Side-chain changes in a minibinder against Mini-ribonuclease 3

A leucine lies exposed beside a proline on one helix of Mini-ribonuclease 3, an RNA-processing enzyme from Bacillota. Nearby are a glutamate-bearing helix and a tyrosine near the end of the chain, and a 70-residue minibinder is modelled across all three. Every structure and outcome here is computed rather than measured.

Target sequence: MQKEELSKDPHLLNPLVLAFLGDATYSHCVRYHLIAKGLVKPNVLHKTANQYVSAKAQANILLTLMPLFTEEEAAVVRRGRNAKSGSSAKNADIIDYRHATAFEALVGYLYLCGKEERLAEIMEQAFAIVEGVYGHE

Starting binder sequence: NEESKEKKKKRIMSLLKIGFRGFKNGHVPFERMMKLLKKQSKDKNPEIRKLAKKQLKEVLPIEAKREAAQ

Folding the sequences together gives this model.
């Protein structure tokens, strides 16, 4: 996937740096997923992707999956949720933003650790939550 | 506060379904799945209790079969 060596172990990186990468990684996985599902119209792809990548969607994914994270993963999530950011939104948006940042930090962390199988599992679970497939069973 | 209760129910139901699939695939450890199921078997919502109890009956034979295959 990449050939460059990190100057720091991923667990030592600032969670906002982890989220910076995680945002791109998650968006990539979402776009691939939608194309694999057969969505081929560009405007439909864009509109549908927003349903997965919004702060509200990511916050719901994080909150749903929280009890299933390993201790290592939960630690990254706590750091990401508590990370100070220069940007803020009003009221409930701040809470969604913090949870979305924590989710992205976890995604970035797993990517940098090379945990491809675990990352694929979390992507599958995230997409199921957004799509509601498991909510009907 | 009916909407809030329905939102929480949907989240817990999704969690149970995702957790059970993860357990079957070997990605959620038995101990963690059992902790989740024991908690949700006591939930005040009867639909959550029913699903959690159903999954509890299914998890034990699967784990026993895995241990026998070791």
């Amino acid at each position: 996937m990449q050939k460059e060596e990190l100057s720091k172990d991923p667990h030592l990186l600032n969670p906002l740096v982890l989220a910076f990468l995680g945002d791109a990684t998650y968006s990539h996985c979402v776009r691939y997923h939608l194309i694999a599902k057969g969505l081929v119209k560009p405007n439909v792809l864009h509109k549908t992707a927003n349903q997965y990548v919004s702060a509200k969607a990511q916050a719901n994914i994080l909150l749903t999956l929280m009890p299933l994270f390993t201790e290592e993963e939960a630690a990254v999530v706590r750091r990401g949720r508590n990370a100070k950011s220069g940007s803020s939104a009003k009221n409930a948006d701040i809470i969604d933003y913090r949870h979305a940042t924590a989710f992205e930090a976890l995604v970035g962390y797993l990517y940098l650790c090379g945990k491809e199988e675990r990352l694929a599992e979390i992507m599958e679970q995230a997409f199921a939550i957004v799509e509601g497939v498991y909510g009907h069973e | 506060n009916e909407e809030s209760k329905e939102k929480k129910k949907k989240r817990i139901m999704s969690l149970l379904k995702i957790g059970f699939r993860g357990f079957k695939n070997g990605h959620v450890p038995f101990e963690r799945m059992m902790k989740l199921l024991k908690k949700q078997s006591k939930d005040k919502n009867p639909e959550i209790r029913k699903l959690a109890k159903k999954q509890l009956k299914e998890v034990l034979p699967i784990e026993a079969k895995r241990e026998a295959a070791q």

The binder's first helix supplies most of the starting interface. Its Arg11, Leu15 and Ile18 lie against the target's Asn60 to Leu68 stretch, Lys17 and Ile18 meet target Tyr134, and Arg21 pairs with target Glu124. A loop and the second helix add further contacts.

The first variant changes Arg32 to Thr in the second helix, and the model predicts improved binding. The arginine lies against target Leu68 and hydrogen-bonds to its backbone, whereas threonine keeps only the nonpolar contact. That bond appears dispensable, although the contacts do not explain the gain. Thr32 is carried forward.

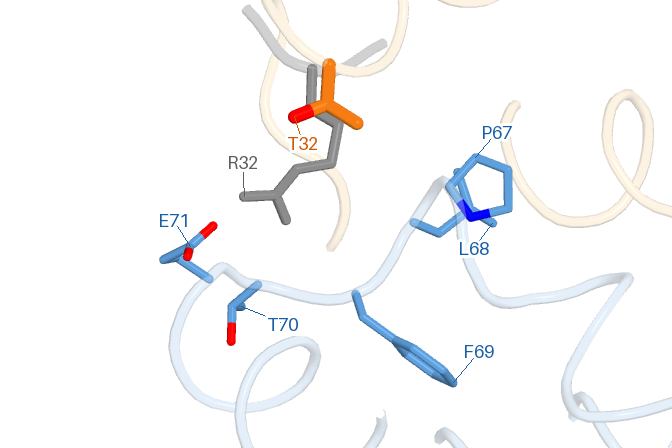
Binder Arg32 to Thr near Pro67 and Leu68, with the old side chain gray, the new one orange and target residues blue. Here and below, any dashes link polar atoms that lie close in one sampled model; only those that persist from model to model count as bonds in the text.

Changing Gly22 to Lys in the first helix brings a large predicted loss against the best design so far. The glycine only grazes target Glu121, and with lysine no reliable complex emerges. A favorable charge might be expected here, but there is probably too little room for a long side chain.

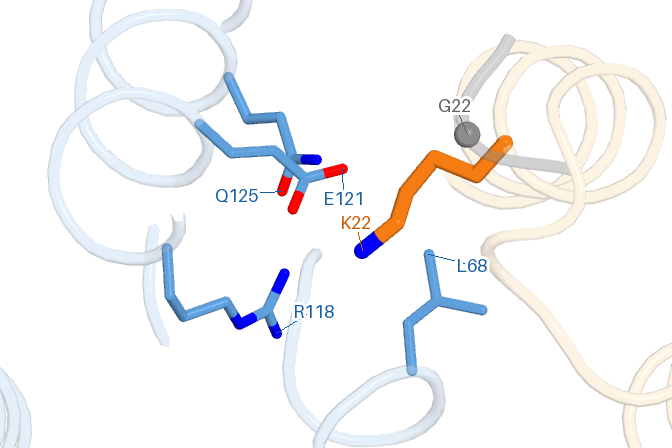
Gly22 to Lys near target Leu68, Glu121 and Gln125.

Arg11 to Met, together with Val28 to Ile in the loop, may make the binder much less potent. Arg11 hydrogen-bonds to target Asn60 and rests on Leu63 and Thr64, while Val28 touches target Leu68. Methionine lacks arginine's hydrogen-bond donors and isoleucine adds bulk, so either could explain why the binder finds no dependable position.

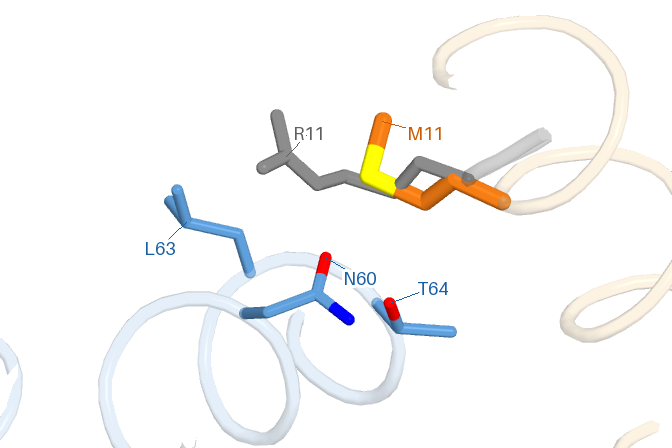
Arg11 to Met beside target Asn60, Leu63 and Thr64.

For Leu15 to Asp with Ile18 to Val, the model predicts severely impaired binding. Leu15 covers target Thr64, Pro67 and Leu68, and Ile18 reaches target Leu65, Gln125, Ile129 and Tyr134. The variant has no trustworthy placement, plausibly because it puts a charge on a nonpolar patch while shortening the neighboring hydrophobic side chain.

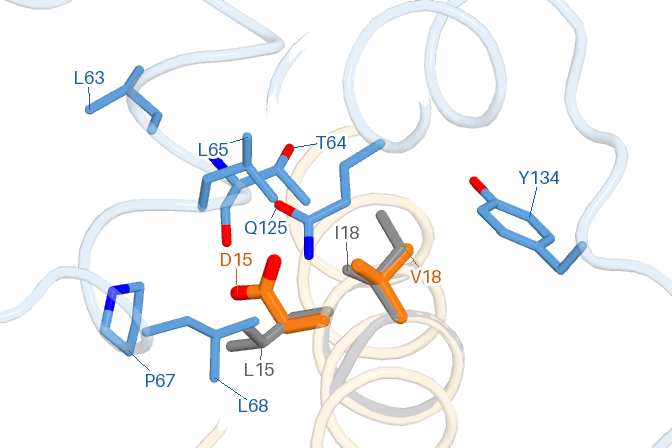
Leu15 to Asp and Ile18 to Val, overlaid on the earlier pose near target Pro67, Leu68 and Tyr134.

With Leu15 to Ile and Gly19 to Leu, the computed consequence is a large loss. Isoleucine branches closer to the backbone than the leucine it replaces, and Gly19, which just brushes target Leu68, acquires a bulky side chain. Crowding by either could account for the uncertain docking.

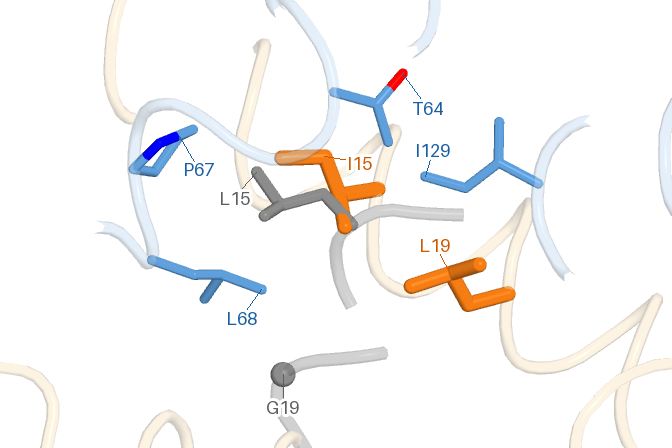
Leu15 to Ile and Gly19 to Leu near target Thr64, Pro67 and Leu68.

Arg11 to Lys alone is expected to leave the binder far less potent. The charge is preserved, yet no reliable complex forms. The contacts with target Asn60, Leu63 and Thr64 therefore seem to depend on arginine's reach and its flat, hydrogen-bonding guanidinium group.

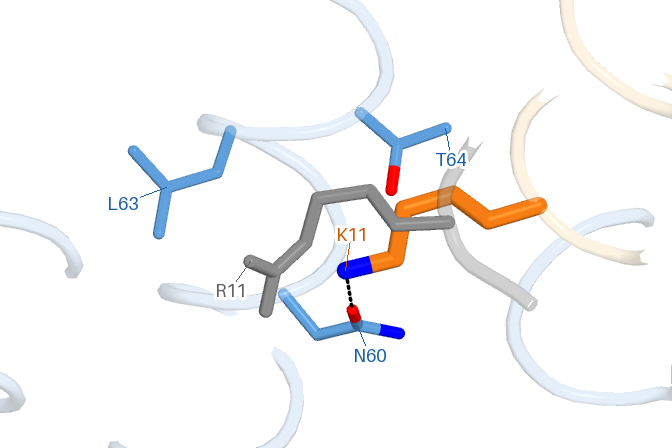
Arg11 to Lys beside target Asn60, Leu63 and Thr64.

Modelling Arg11 to Glu gives greatly impaired binding. Glutamate is shorter, oppositely charged and unable to donate a hydrogen bond to target Asn60, and the binder's placement is again uncertain. Since lysine also fares badly, charge reversal is unlikely to be the whole explanation.

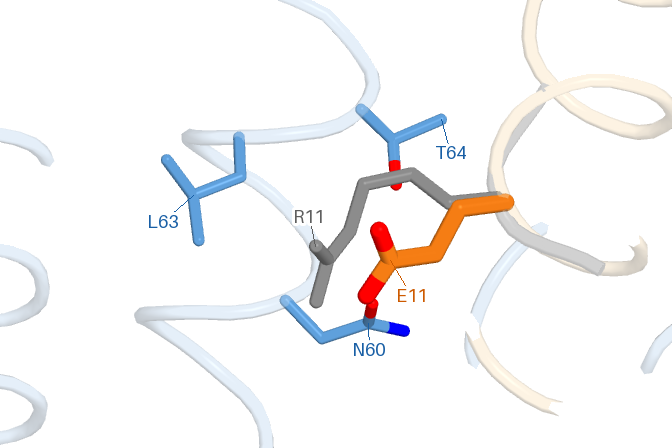
Arg11 to Glu, overlaid on the earlier pose beside target Asn60, Leu63 and Thr64.

Pairing Leu15 to Val with Arg21 to Leu produces a predicted loss. Valine still meets target Thr64, Pro67 and Leu68. Leucine, however, makes no lasting contact where Arg21 forms a salt bridge with target Glu124 and a hydrogen bond to the backbone of Tyr134. These missing polar contacts are the likelier cause, though the smaller valine may contribute.

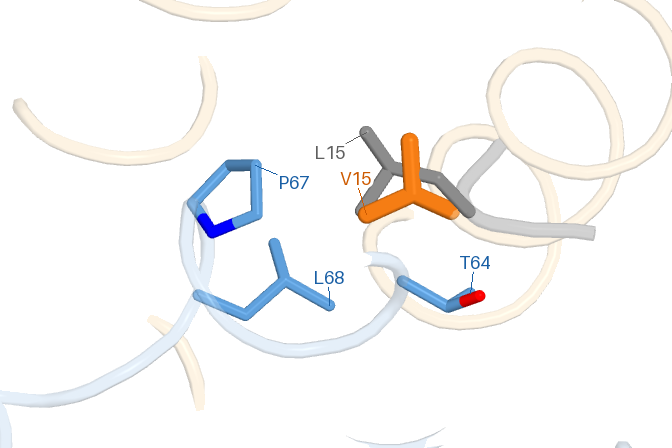
Leu15 to Val against target Thr64, Pro67 and Leu68.

Arg11 to Lys combined with Ile18 to Ala may sharply reduce potency. Alanine is presumably too short to fill Ile18's space between target Leu65 and Tyr134, and no dependable complex results. Lys11 is enough for such a loss by itself, so the cost of alanine remains unknown.

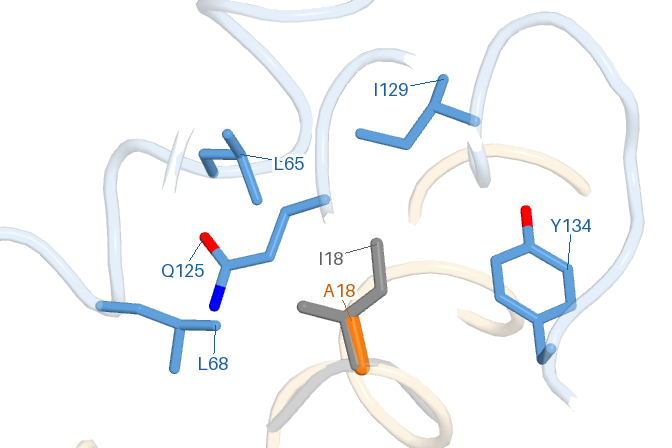
Ile18 to Ala, overlaid on the earlier pose near target Leu65, Gln125 and Tyr134.

For Ile12 to Thr in the first helix and His27 to Tyr in the loop, the model predicts improved binding. Neither residue at position 12 holds a contact with the target. His27 touches and hydrogen-bonds to target Glu121, whereas tyrosine lies across Glu121 and Gln125 and hydrogen-bonds to Glu124. Binder Arg21 also gains a bond to the backbone of target Val133, while Ile18 loses touch with target Ile129. The tyrosine's wider coverage is a plausible cause, but it is not tested separately. Both changes are carried forward.

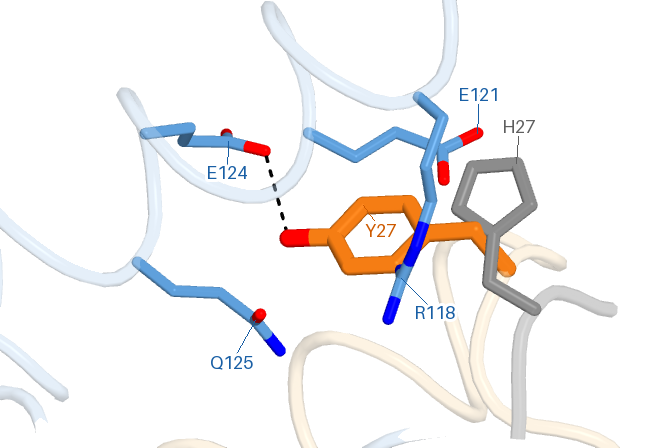
His27 to Tyr beside target Glu121, Glu124 and Gln125.

Arg21 to Tyr with Leu36 to Phe leads to a large computed loss against the new best design so far. Tyrosine cannot reproduce the salt bridge to target Glu124, and phenylalanine enlarges a second-helix residue that only skims target Leu68. Either may leave the binder without a settled position.

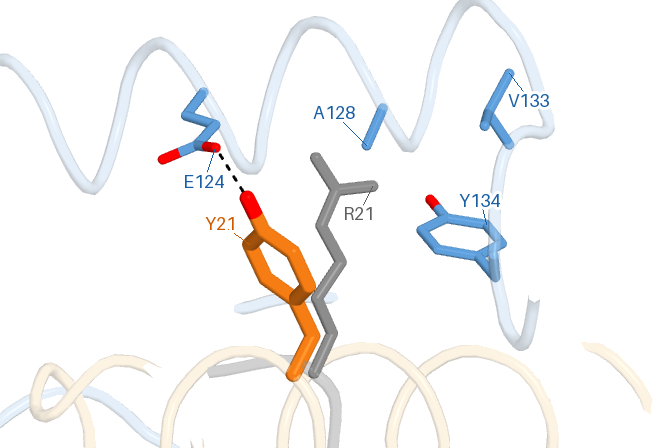
Arg21 to Tyr near target Glu124, Val133 and Tyr134.

Ser14 to Lys with Arg21 to Tyr is expected to make the binder much less potent. Ser14 touches and hydrogen-bonds to target Tyr134, but in the variant the binder shifts. Lys14 meets target Leu68 and pairs with Glu121, and Tyr21 moves from the Glu124 side to Thr64 and Pro67. Binder Arg11 loses its bond to Asn60, and Tyr27 its contacts with Glu124 and Gln125. The new contacts apparently do not compensate.

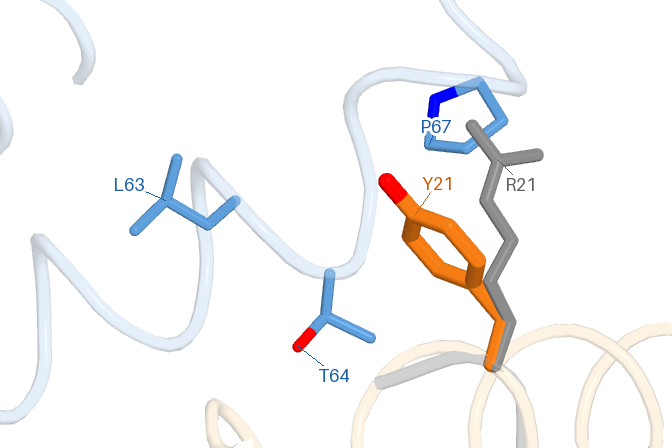
Arg21 to Tyr near target Leu63, Thr64 and Pro67, with the old binder overlaid on the new pose.

The model's result for Ile18 to Trp is severely impaired binding. Isoleucine sits between target Gln125 and Tyr134, and with tryptophan the docking becomes unreliable. The space probably cannot accommodate an indole ring.

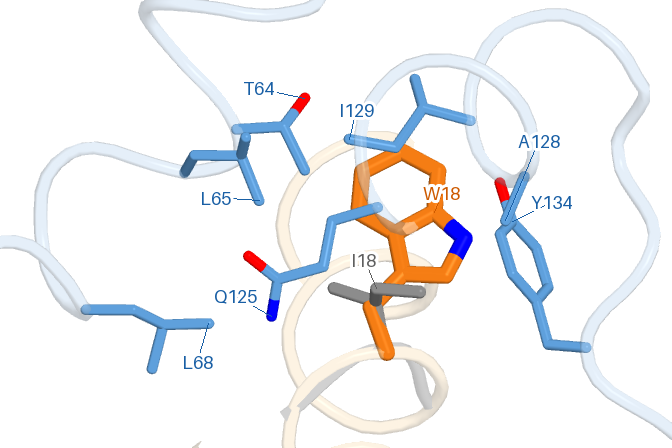
Ile18 to Trp, overlaid on the earlier pose near target Gln125, Ile129 and Tyr134.

Leu15 to Gly with Arg21 to Glu brings a large predicted loss. Glycine removes the side chain covering target Pro67 and Leu68 and may loosen the helix, while glutamate faces target Glu124 with a like charge. Either could explain the absence of a credible complex.

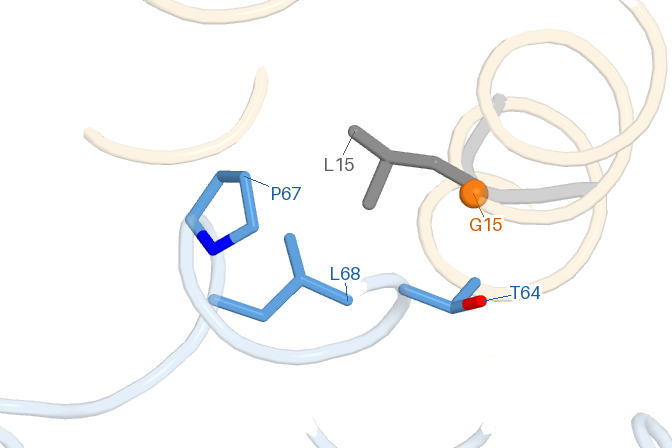
Leu15 to Gly, overlaid on the earlier pose beside target Thr64, Pro67 and Leu68.

Leu15 to Asn with Tyr27 to Thr may leave the binder far less potent. Asparagine brings a polar amide to the target's Pro67 and Leu68 patch, and threonine is probably too short to span Glu121, Glu124 and Gln125. The placement is uncertain, and the two effects cannot be separated.

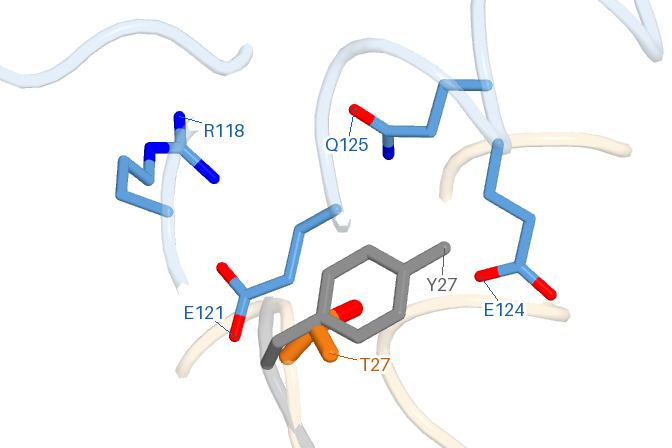
Tyr27 to Thr, overlaid on the earlier pose near target Glu121, Glu124 and Gln125.

For Lys10 to Arg and Asn25 to Lys, both in the first helix, the model predicts improved binding. Position 10 makes no persistent target contact before or after. Asn25 only brushes target Glu124, whereas lysine lies along it and forms a salt bridge. That pairing probably outweighs binder Ser14's reduced contact with target Tyr134, although neither change is isolated. Both are carried forward.

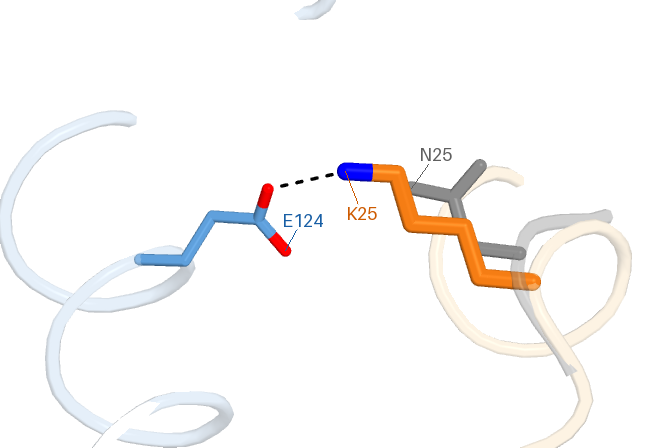
Asn25 to Lys beside target Glu124.

Changing Tyr27 to Arg results in a computed loss. Arginine forms a salt bridge with target Glu121 but gives up the tyrosine's contacts with Glu124 and Gln125. Binder Lys25 also loses its salt bridge to Glu124, and although Ile18 gains contact with target Leu68 and Ile129, the exchange seems unfavorable.

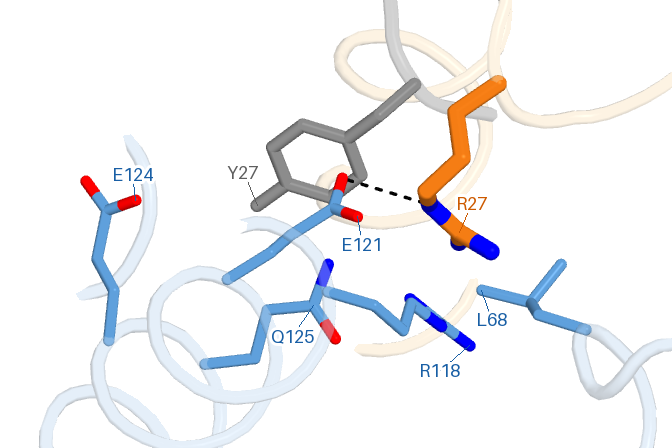
Tyr27 to Arg near target Glu121, Glu124 and Gln125.

The best design overall carries Lys10 to Arg, Ile12 to Thr, Asn25 to Lys, His27 to Tyr and Arg32 to Thr. It is predicted to bind far better than the starting design, with a confidently modelled interface.

Final binder sequence: NEESKEKKKRRTMSLLKIGFRGFKKGYVPFETMMKLLKKQSKDKNPEIRKLAKKQLKEVLPIEAKREAAQ

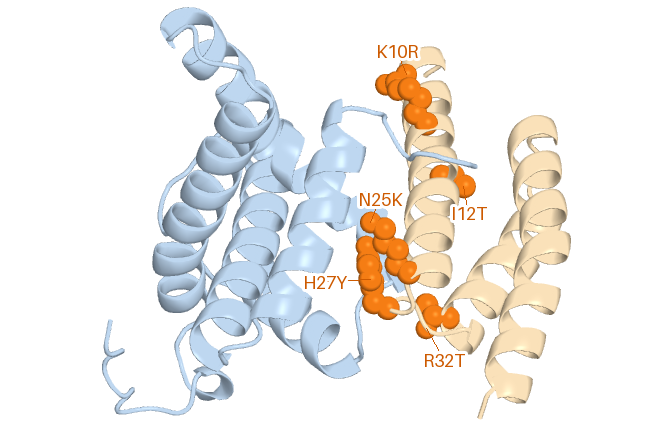
The final complex, with the target pale blue, the binder pale orange and side chains differing from the start as orange spheres.

For this target, the predictions favor arginine at binder position 11 against Asn60, Leu63 and Thr64, leucine at 15 over Pro67 and Leu68, and isoleucine at 18 between Gln125 and Tyr134. Ser14 and Lys17 also meet target Tyr134, and threonine suffices at 32 beside Leu68. On the acidic helix, they favor Arg21 and Lys25 paired with target Glu124, and Tyr27 spanning Glu121 to Gln125.

They argue against replacing Arg11, even with lysine, and against tryptophan at 18, lysine at 22 or arginine at 27. On the less direct evidence of paired changes, they also disfavor polar residues at 15, bulk at 19 and removal of the positive charge at 21.